# A nanobody against a RelE/ParE family toxin

The surface this nanobody covers spans strands and helices of a type II toxin-antitoxin system RelE/ParE family toxin from Pseudomonadota. It mixes hydrophobic side chains with charged ones.

Target: MGTKPEVTRRLLVSESAEEDLRSISRYIATESDRATADAIRTGIISHCRRLADLPGTLGTERAELSPGLRSTPHKNYVMYFRYSGDRVEIVNVLDAHRDVAAHFSPQDDNG

Starting nanobody: QVQLQESGGGLVQPGGSLRLSCAASGTNVDESTMGWYRQAPGKERELVASISSRGRTKYAESVEGRFTISRDNVKNTLYLQMNSLKPEDTAMYYCRDEFLGSWGQGTQVTVSS

Modelled complex:
């Protein structure tokens, strides 16, 4: 009798998502306090980890914003992510009321 | 709970080399940007080198060409190879996980004749 293998994906956090989290933390610390900012940061990180740990394909497809992109809400924020093989890439963490279409517009091609 | 533990510091003559290690637990060194920072007496802590989750590296101008950041995903360890060491490289060196905001306790590097 053997144990069942656990199926988890590995988390991959983009530099953009890291910058988003720093900006969110800075904003909350200014508008409230550091303890609140830390709690919100911890909650966002925990939610990112759950995306990697849970089976299946989670969230809502957002291909209209970028190929392969998916989103899932967490409180006042929306987590943008992609599945890539055995990884979940966290692409951005943005305020839920933000106009995201401009954020995901193609960049200039300097060919 | 995330723990980062640096090692490999020491006393070395100018022109010498050291390799610093940062053993990670509770996180994987390839999940997020990992960085090496240093703090000399009387100075602010400064970024020395970083490596993104995708492997993109960045270096402070003062160490570029002399230091190399790397990681070993099997050992779950971040490295900083420091060559051609100079007295101004003397500092406490720290590793950091940029997504979690976690720091190690540091390892001392002293470069003196």
């Amino acid at each position: 009798m053997g144990t069942k293998p656990e199926v988890t994906r590995r988390l991959l956090v983009s530099e953009s998502a890291e910058e988003d989290l720093r900006s969110i933390s800075r904003y909350i610390a200014t508008e409230s306090d550091r303890a609140t900012a830390d709690a919100i940061r911890t909650g966002i990180i925990s939610h990112c980890r759950r995306l990697a740990d849970l089976p299946g394909t989670l969230g809502t497809e957002r291909a209209e914003l970028s190929p392969g992109l998916r989103s899932t809400p967490h409180k006042n924020y929306v987590m943008y992510f992609r599945y890539s093989g055995d990884r979940v890439e966290i692409v951005n963490v943005l305020d839920a009321h933000r106009d995201v279409a401009a954020h995901f517009s193609p960049q200039d091609d300097n060919g | 709970q995330v723990q980062l533990q640096e090692s490999g510091g020491g006393l070395v003559q100018p022109g010498g080399s050291l390799r610093l290690s940062c053993a990670a637990s509770g996180t994987n060194v390839d999940e997020s940007t990992m960085g090496w920072y240093r703090q000399a007496p009387g100075k602010e802590r400064e970024l020395v080198a970083s490596i993104s989750s995708r492997g993109r590296t960045k270096y402070a101008e003062s160490v570029e060409g002399r230091f190399t950041i790397s990681r070993d995903n099997v050992k779950n360890t971040l490295y900083l190879q420091m060559n051609s060491l100079k007295p101004e490289d003397t500092a406490m060196y720290y590793c950091r996980d940029e997504f979690l905001g976690s720091w190690g306790q540091g390892t001392q590097v002293t470069v003196s004749s």

Residues are numbered sequentially along each chain, without an antibody numbering scheme. The binder's CDR1 and CDR2 loops meet the target strand running from R10 to V13 and nearby charges, while CDR3 reaches helical residues including L21, R41 and I45.

All structures and binding outcomes here are computed predictions, with no measured affinities behind them. Each mutant is made from, and compared with, the best design so far, called the template.

## 1. What does T33H/F99M do?

Binder T33 in CDR1 hydrogen-bonds to target E18. F99 in CDR3 packs against target V13, E18, L21, I45 and C48, with a backbone hydrogen bond to R41.

Predicted binding is sharply reduced, and no reliable pose emerges. Histidine may crowd E18, or flexible methionine may replace the ring poorly.

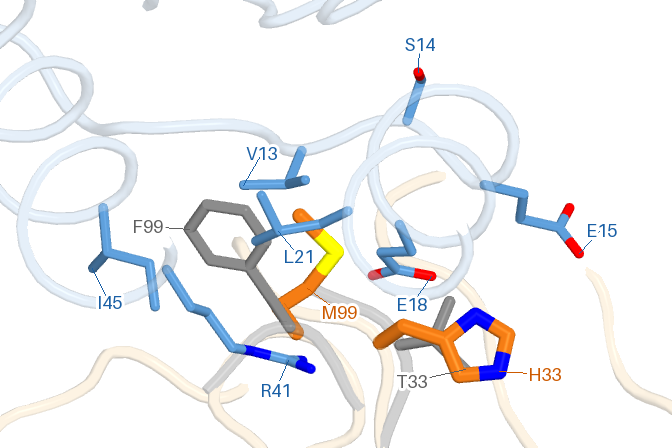
T33H/F99M laid onto the template's pose near target V13, E18, L21 and I45, with old side chains gray, new ones orange and target residues blue. Dashes in these pictures mark polar contacts in a single prediction; the text follows the consensus of the predictions, so the two can differ.

## 2. How does T33Y/G101L fare?

Binder T33 bonds to target E18, while G101 in CDR3 only grazes target R41.

The mutant shows greatly reduced predicted binding and cannot be placed with confidence. Both substitutions add bulk, so crowding at either site is plausible.

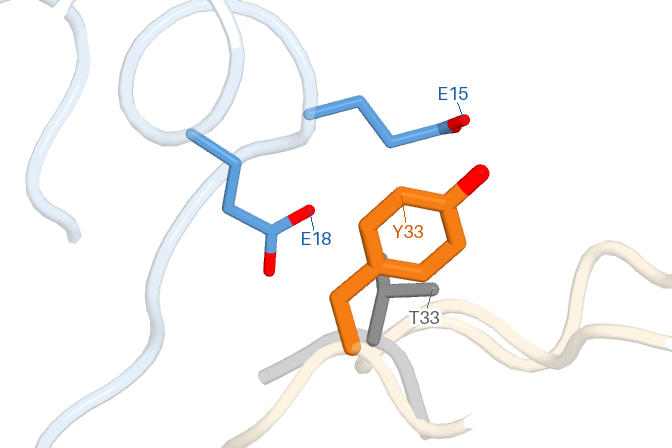
T33Y laid onto the template's pose beside target E15 and E18.

## 3. What follows from S52H/R54P?

In CDR2, binder S52 rests against target E15, and R54 forms a salt bridge with target E89.

Predicted binding is much reduced, leaving the pose uncertain. Proline removes a charge and restricts the backbone, while histidine needs more room than serine. Either could disturb the loop.

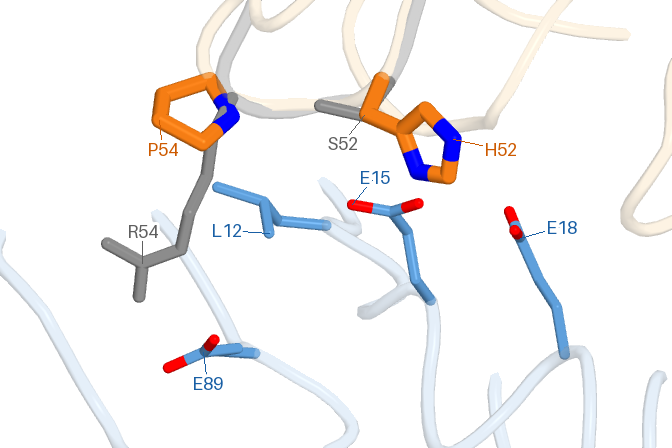
S52H/R54P laid onto the template's pose near target L12, E15 and E89.

## 4. What is the effect of E98F/L100Y?

In CDR3, binder E98 makes a backbone hydrogen bond to target R41, and L100 packs against target I45.

Predicted binding is improved, and both substitutions enter the template. F98 and Y100 make the same contacts as their predecessors, so these do not explain the gain. Removing a negative charge near target E18 may help, as may broader aromatic surfaces.

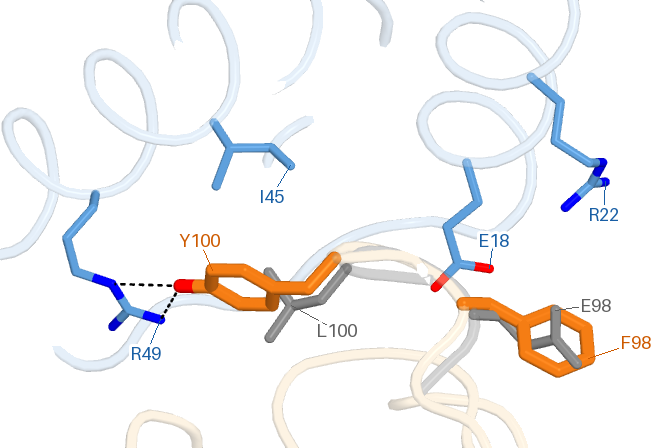
E98F/L100Y with target E18, R22, I45 and R49.

## 5. What happens with E31R/R56H?

Binder E31 in CDR1 touches target L11, bonds backbone to backbone with V13 and forms a salt bridge with R49. Binder R56 in CDR2 pairs with target E15.

A large reduction in predicted binding follows, with no dependable pose. Both charge pairs are probably compromised: R31 would repel target R49, and histidine is short and mostly neutral.

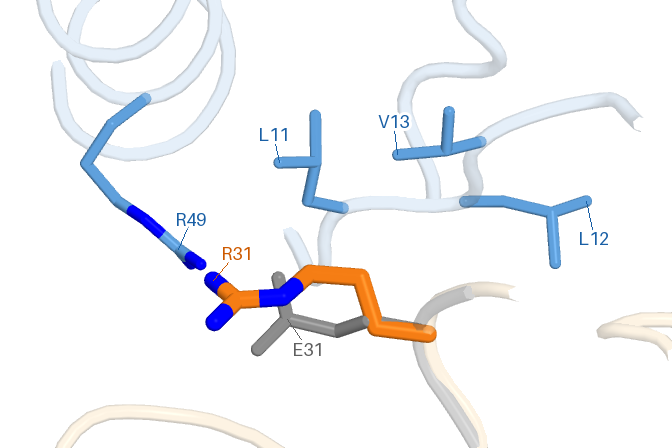
E31R laid onto the template's pose near target L11, V13 and R49.

## 6. Where does R54S/F99I lead?

Binder R54 pairs with target E89. In this template, F99 contacts target V13, L21, I45 and C48, and its backbone bonds to R41.

Predicted binding is strongly reduced. S54 makes no lasting contact. I99 keeps target V13, I45 and R41 and touches E18, but misses L21 and C48, while binder S32 loses target V13. The missing salt bridge and shallower packing could both contribute.

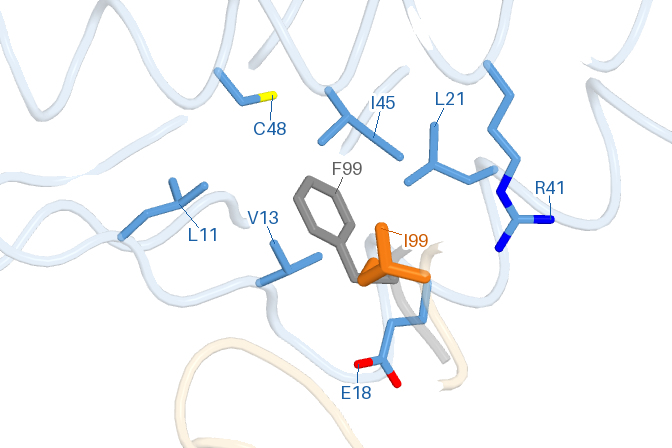
F99I among target V13, E18, L21, I45 and C48.

## 7. What does F99V do alone?

Valine replaces the binder ring that spans target V13, L21, I45 and C48.

Predicted binding is heavily reduced. V99 touches target V13, E18 and I45 but cannot reach L21 or C48. Binder residues 98 and 99 lose their backbone bonds to target R41, and S32 loses target V13. Hydrophobicity alone seems insufficient without the size to fill this pocket.

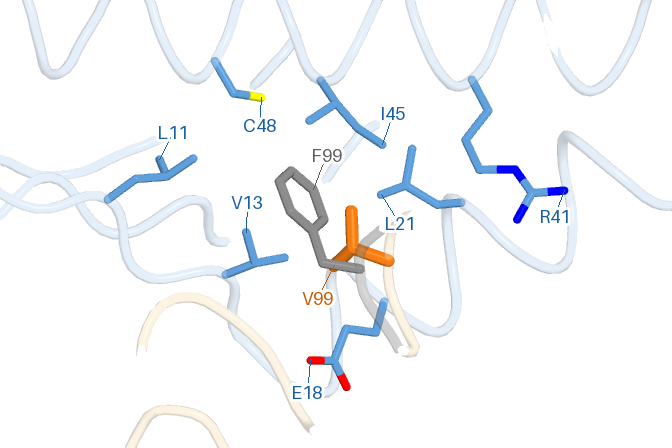
F99V among target V13, L21, R41, I45 and C48.

## 8. How does F98Y/F99V compare?

Binder F98 bonds through its backbone to target R41, as does F99, whose ring occupies the hydrophobic pocket.

Against the template, predicted binding is reduced. V99 again misses target L21 and C48, and binder S32 loses target V13. However, Y98 packs against target E18 and both R41 bonds survive. The loss is smaller than with F99V alone, suggesting that tyrosine partly compensates.

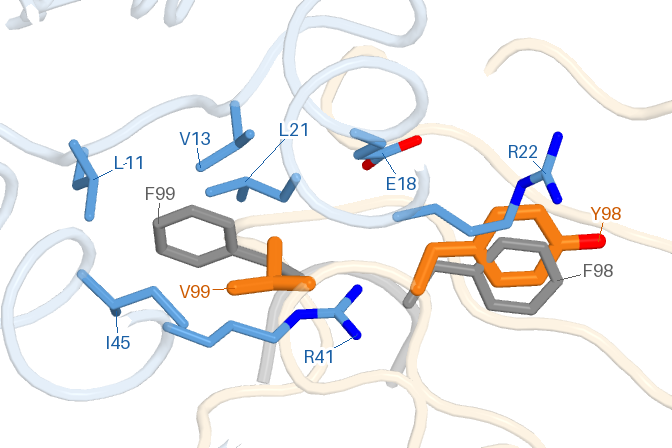
F98Y/F99V with target V13, E18, L21, R41 and I45.

## 9. What comes of G101L?

Binder G101 has no side chain and only brushes target R41.

Predicted binding is essentially unchanged, so the template keeps glycine. L101 packs against target R41 without evident benefit. This tolerance points toward T33Y as the problem in mutant 2, although the template differs.

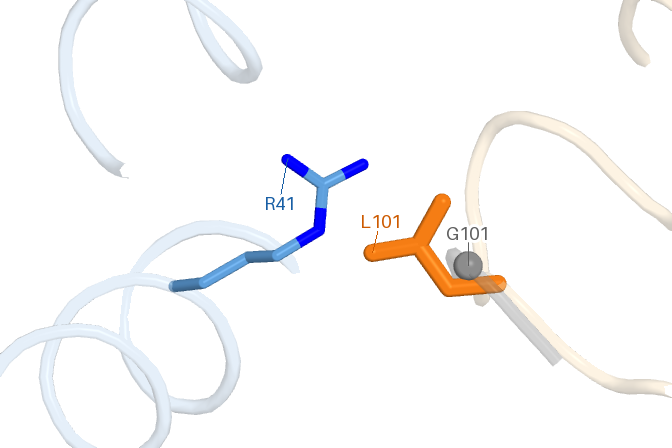
G101L beside target R41.

## 10. How does F99W fare?

Binder F99 sits among target V13, L21, I45 and C48, with its backbone bonded to R41.

The substitution gives improved predicted binding and joins the template. W99 keeps those contacts and adds target A17 and E18, although binder F98 loses its backbone bond to target R41. The larger ring system probably fills the pocket more completely, consistent with the loss seen for valine.

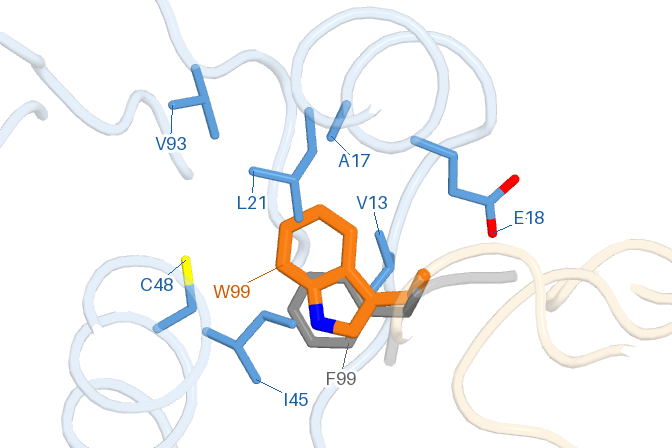
F99W among target V13, A17, E18, L21, I45 and C48.

## 11. What does E31L/F98E do?

Binder E31 contacts target L11 and V13 and pairs with R49. Binder F98 now lies against target E18.

Predicted binding is severely reduced, and no convincing pose is found. Leucine cannot form the salt bridge, and glutamate at 98 may repel target E18. Their shares cannot be separated.

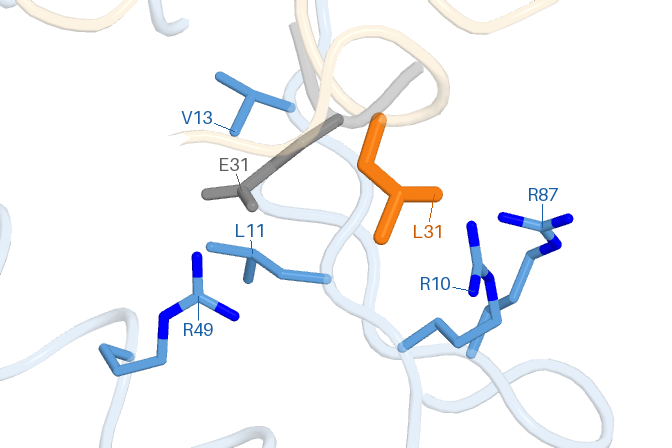
E31L laid onto the template's pose near target L11, V13 and R49.

## 12. What happens with R56W?

Binder R56 forms a salt bridge with target E15, as does nearby K58.

This single substitution leaves predicted binding greatly reduced and the pose unresolved. Binder K58 is apparently not enough on its own. The lost charge is a likely cause, though tryptophan's bulk may also interfere.

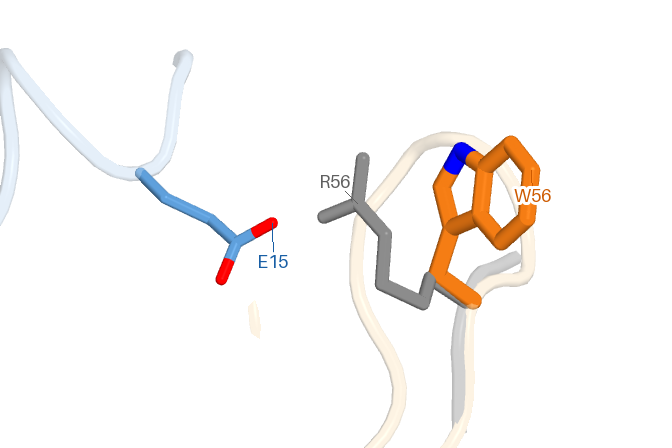
R56W laid onto the template's pose beside target E15.

## 13. What follows from T33R/G101D?

Binder T33 holds target E18 through side-chain and backbone hydrogen bonds, while G101 hardly meets target R41.

Predicted binding is reduced by a wide margin. R33 gains a salt bridge with target E15 but keeps only the backbone bond to E18. D101 stays marginal, and binder Y100 loses a backbone bond to target R41. The new charge pair seemingly cannot offset these losses, though either substitution could be responsible.

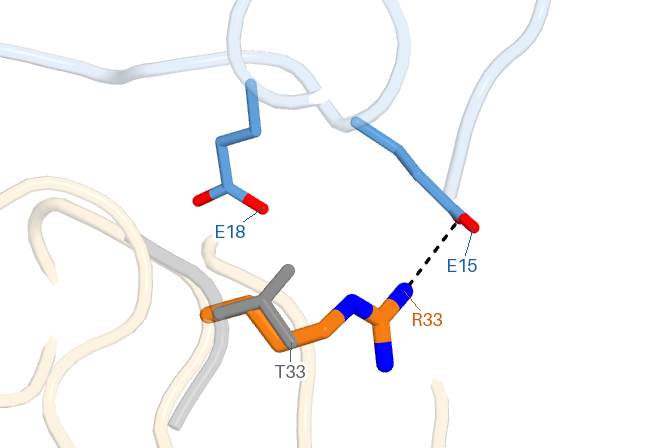
T33R with target E15 and E18.

## 14. What is the effect of N28V/S32V?

In CDR1, binder N28 has no persistent target contact, and S32 packs against target V13.

Here predicted binding is improved, and both valines are carried forward. V28 stays clear of the target, and V32 still touches target V13. A nonpolar partner may suit V13 better, or the loop may be steadier, but the contacts do not settle which substitution helps.

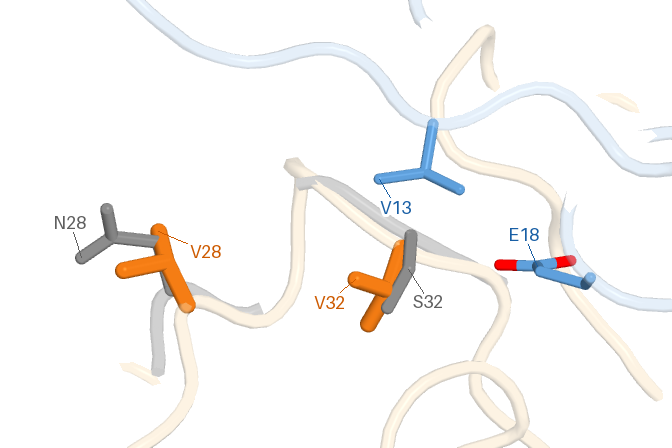
N28V/S32V with target V13 and E18.

## 15. How does D30E/S53T compare?

Binder D30 in CDR1 pairs with target R10. S53 in CDR2 packs against target L12 and hydrogen-bonds to the V13 backbone.

The result is reduced predicted binding. E30 keeps the salt bridge and T53 the hydrogen bond, but T53 and binder R54 both lose contact with target L12. Threonine's extra methyl or glutamate's extra length may shift the fit along the strand.

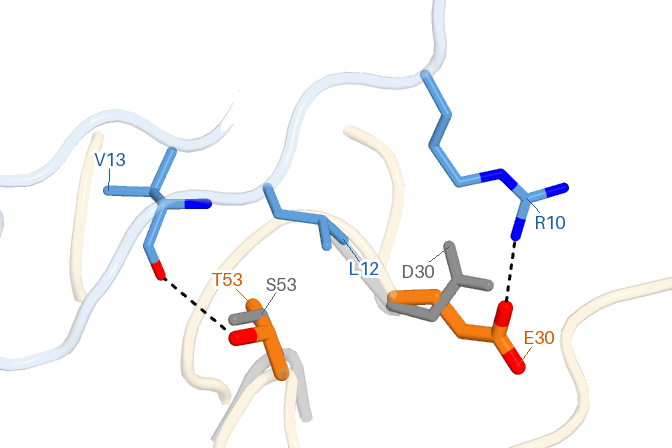
D30E/S53T with target R10, L12 and V13.

## 16. Where does E31Y lead?

Binder E31 touches target L11, bonds to the V13 backbone and pairs with R49.

Predicted binding is sharply reduced. Y31 keeps the backbone bond, packs along target R10, L11 and L12, and hydrogen-bonds to R10. Yet the R49 salt bridge disappears, and binder R54 loses target L12. The charge pair appears worth more than the added packing, which also fits the arginine and leucine mutants.

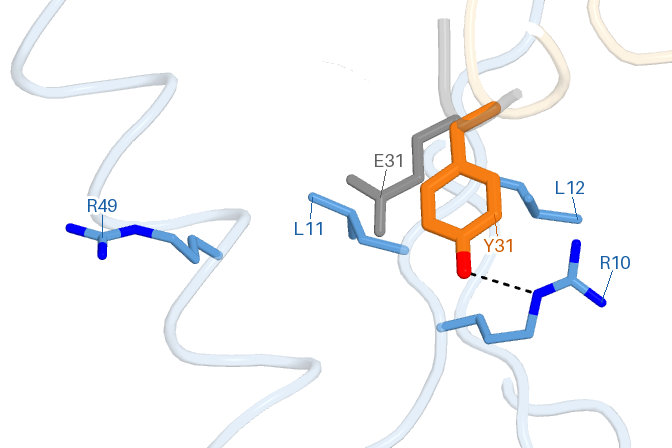
E31Y with target R10, L11, L12 and R49.

## 17. What comes of Y100F?

Binder Y100 packs against target I45 and makes a backbone hydrogen bond to R41.

Predicted binding is about the same, and the template retains tyrosine. F100 preserves both contacts, so the hydroxyl seems dispensable.

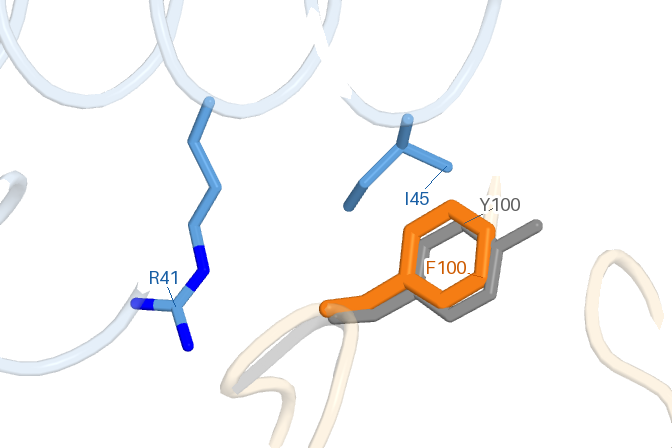
Y100F beside target R41 and I45.

## 18. What does T33S/S53Q do?

Binder T33 bonds to target E18, while S53 touches target L12 and bonds to the V13 backbone.

Predicted binding is greatly reduced. S33 and Q53 keep these contacts, and Q53 adds a hydrogen bond to target E89, while binder R54 loses target L12. The contacts explain little of so large a drop. Threonine's methyl may matter, or glutamine may strain CDR2.

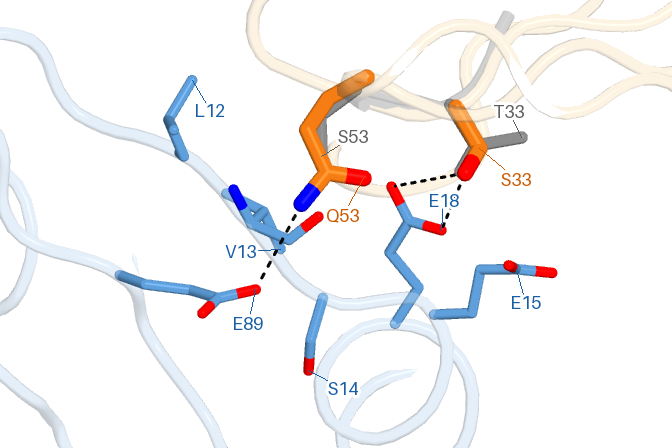
T33S/S53Q with target L12, V13, E18 and E89.

## The resulting design

The best design is mutant 14, carrying N28V/S32V/E98F/F99W/L100Y. Its predicted binding is greatly improved over the start, and its interface is modelled with confidence.

Final sequence: QVQLQESGGGLVQPGGSLRLSCAASGTVVDEVTMGWYRQAPGKERELVASISSRGRTKYAESVEGRFTISRDNVKNTLYLQMNSLKPEDTAMYYCRDFWYGSWGQGTQVTVSS

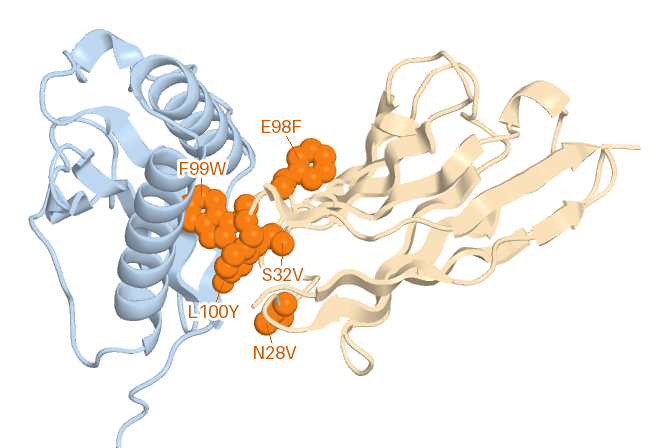
The whole final complex, with the target pale blue, the binder pale orange and side chains that differ from the start as orange spheres.

## What this target wants

The predictions favor a large aromatic at binder position 99, with tryptophan the best tried, in the pocket of target V13, A17, E18, L21, I45 and C48. Aromatics at binder 98 and 100 flank it, against target E18 and I45, and either tyrosine or phenylalanine serves at 100. Valines at binder 28 and 32 are favored as a pair, with V32 against target V13.

Around this core, the predictions favor matched charges: binder D30 with target R10, E31 with R49, R54 with E89, and R56 and K58 with E15. Single substitutions support E31 and R56 most directly. Binder T33, S52 and S53 are best left as small hydroxyl-bearing residues, although they are changed only in double mutants.

Avoid shrinking residue 99, trading the salt bridges at 31 or 56 for aromatic bulk, or assuming that an extra contact means stronger predicted binding.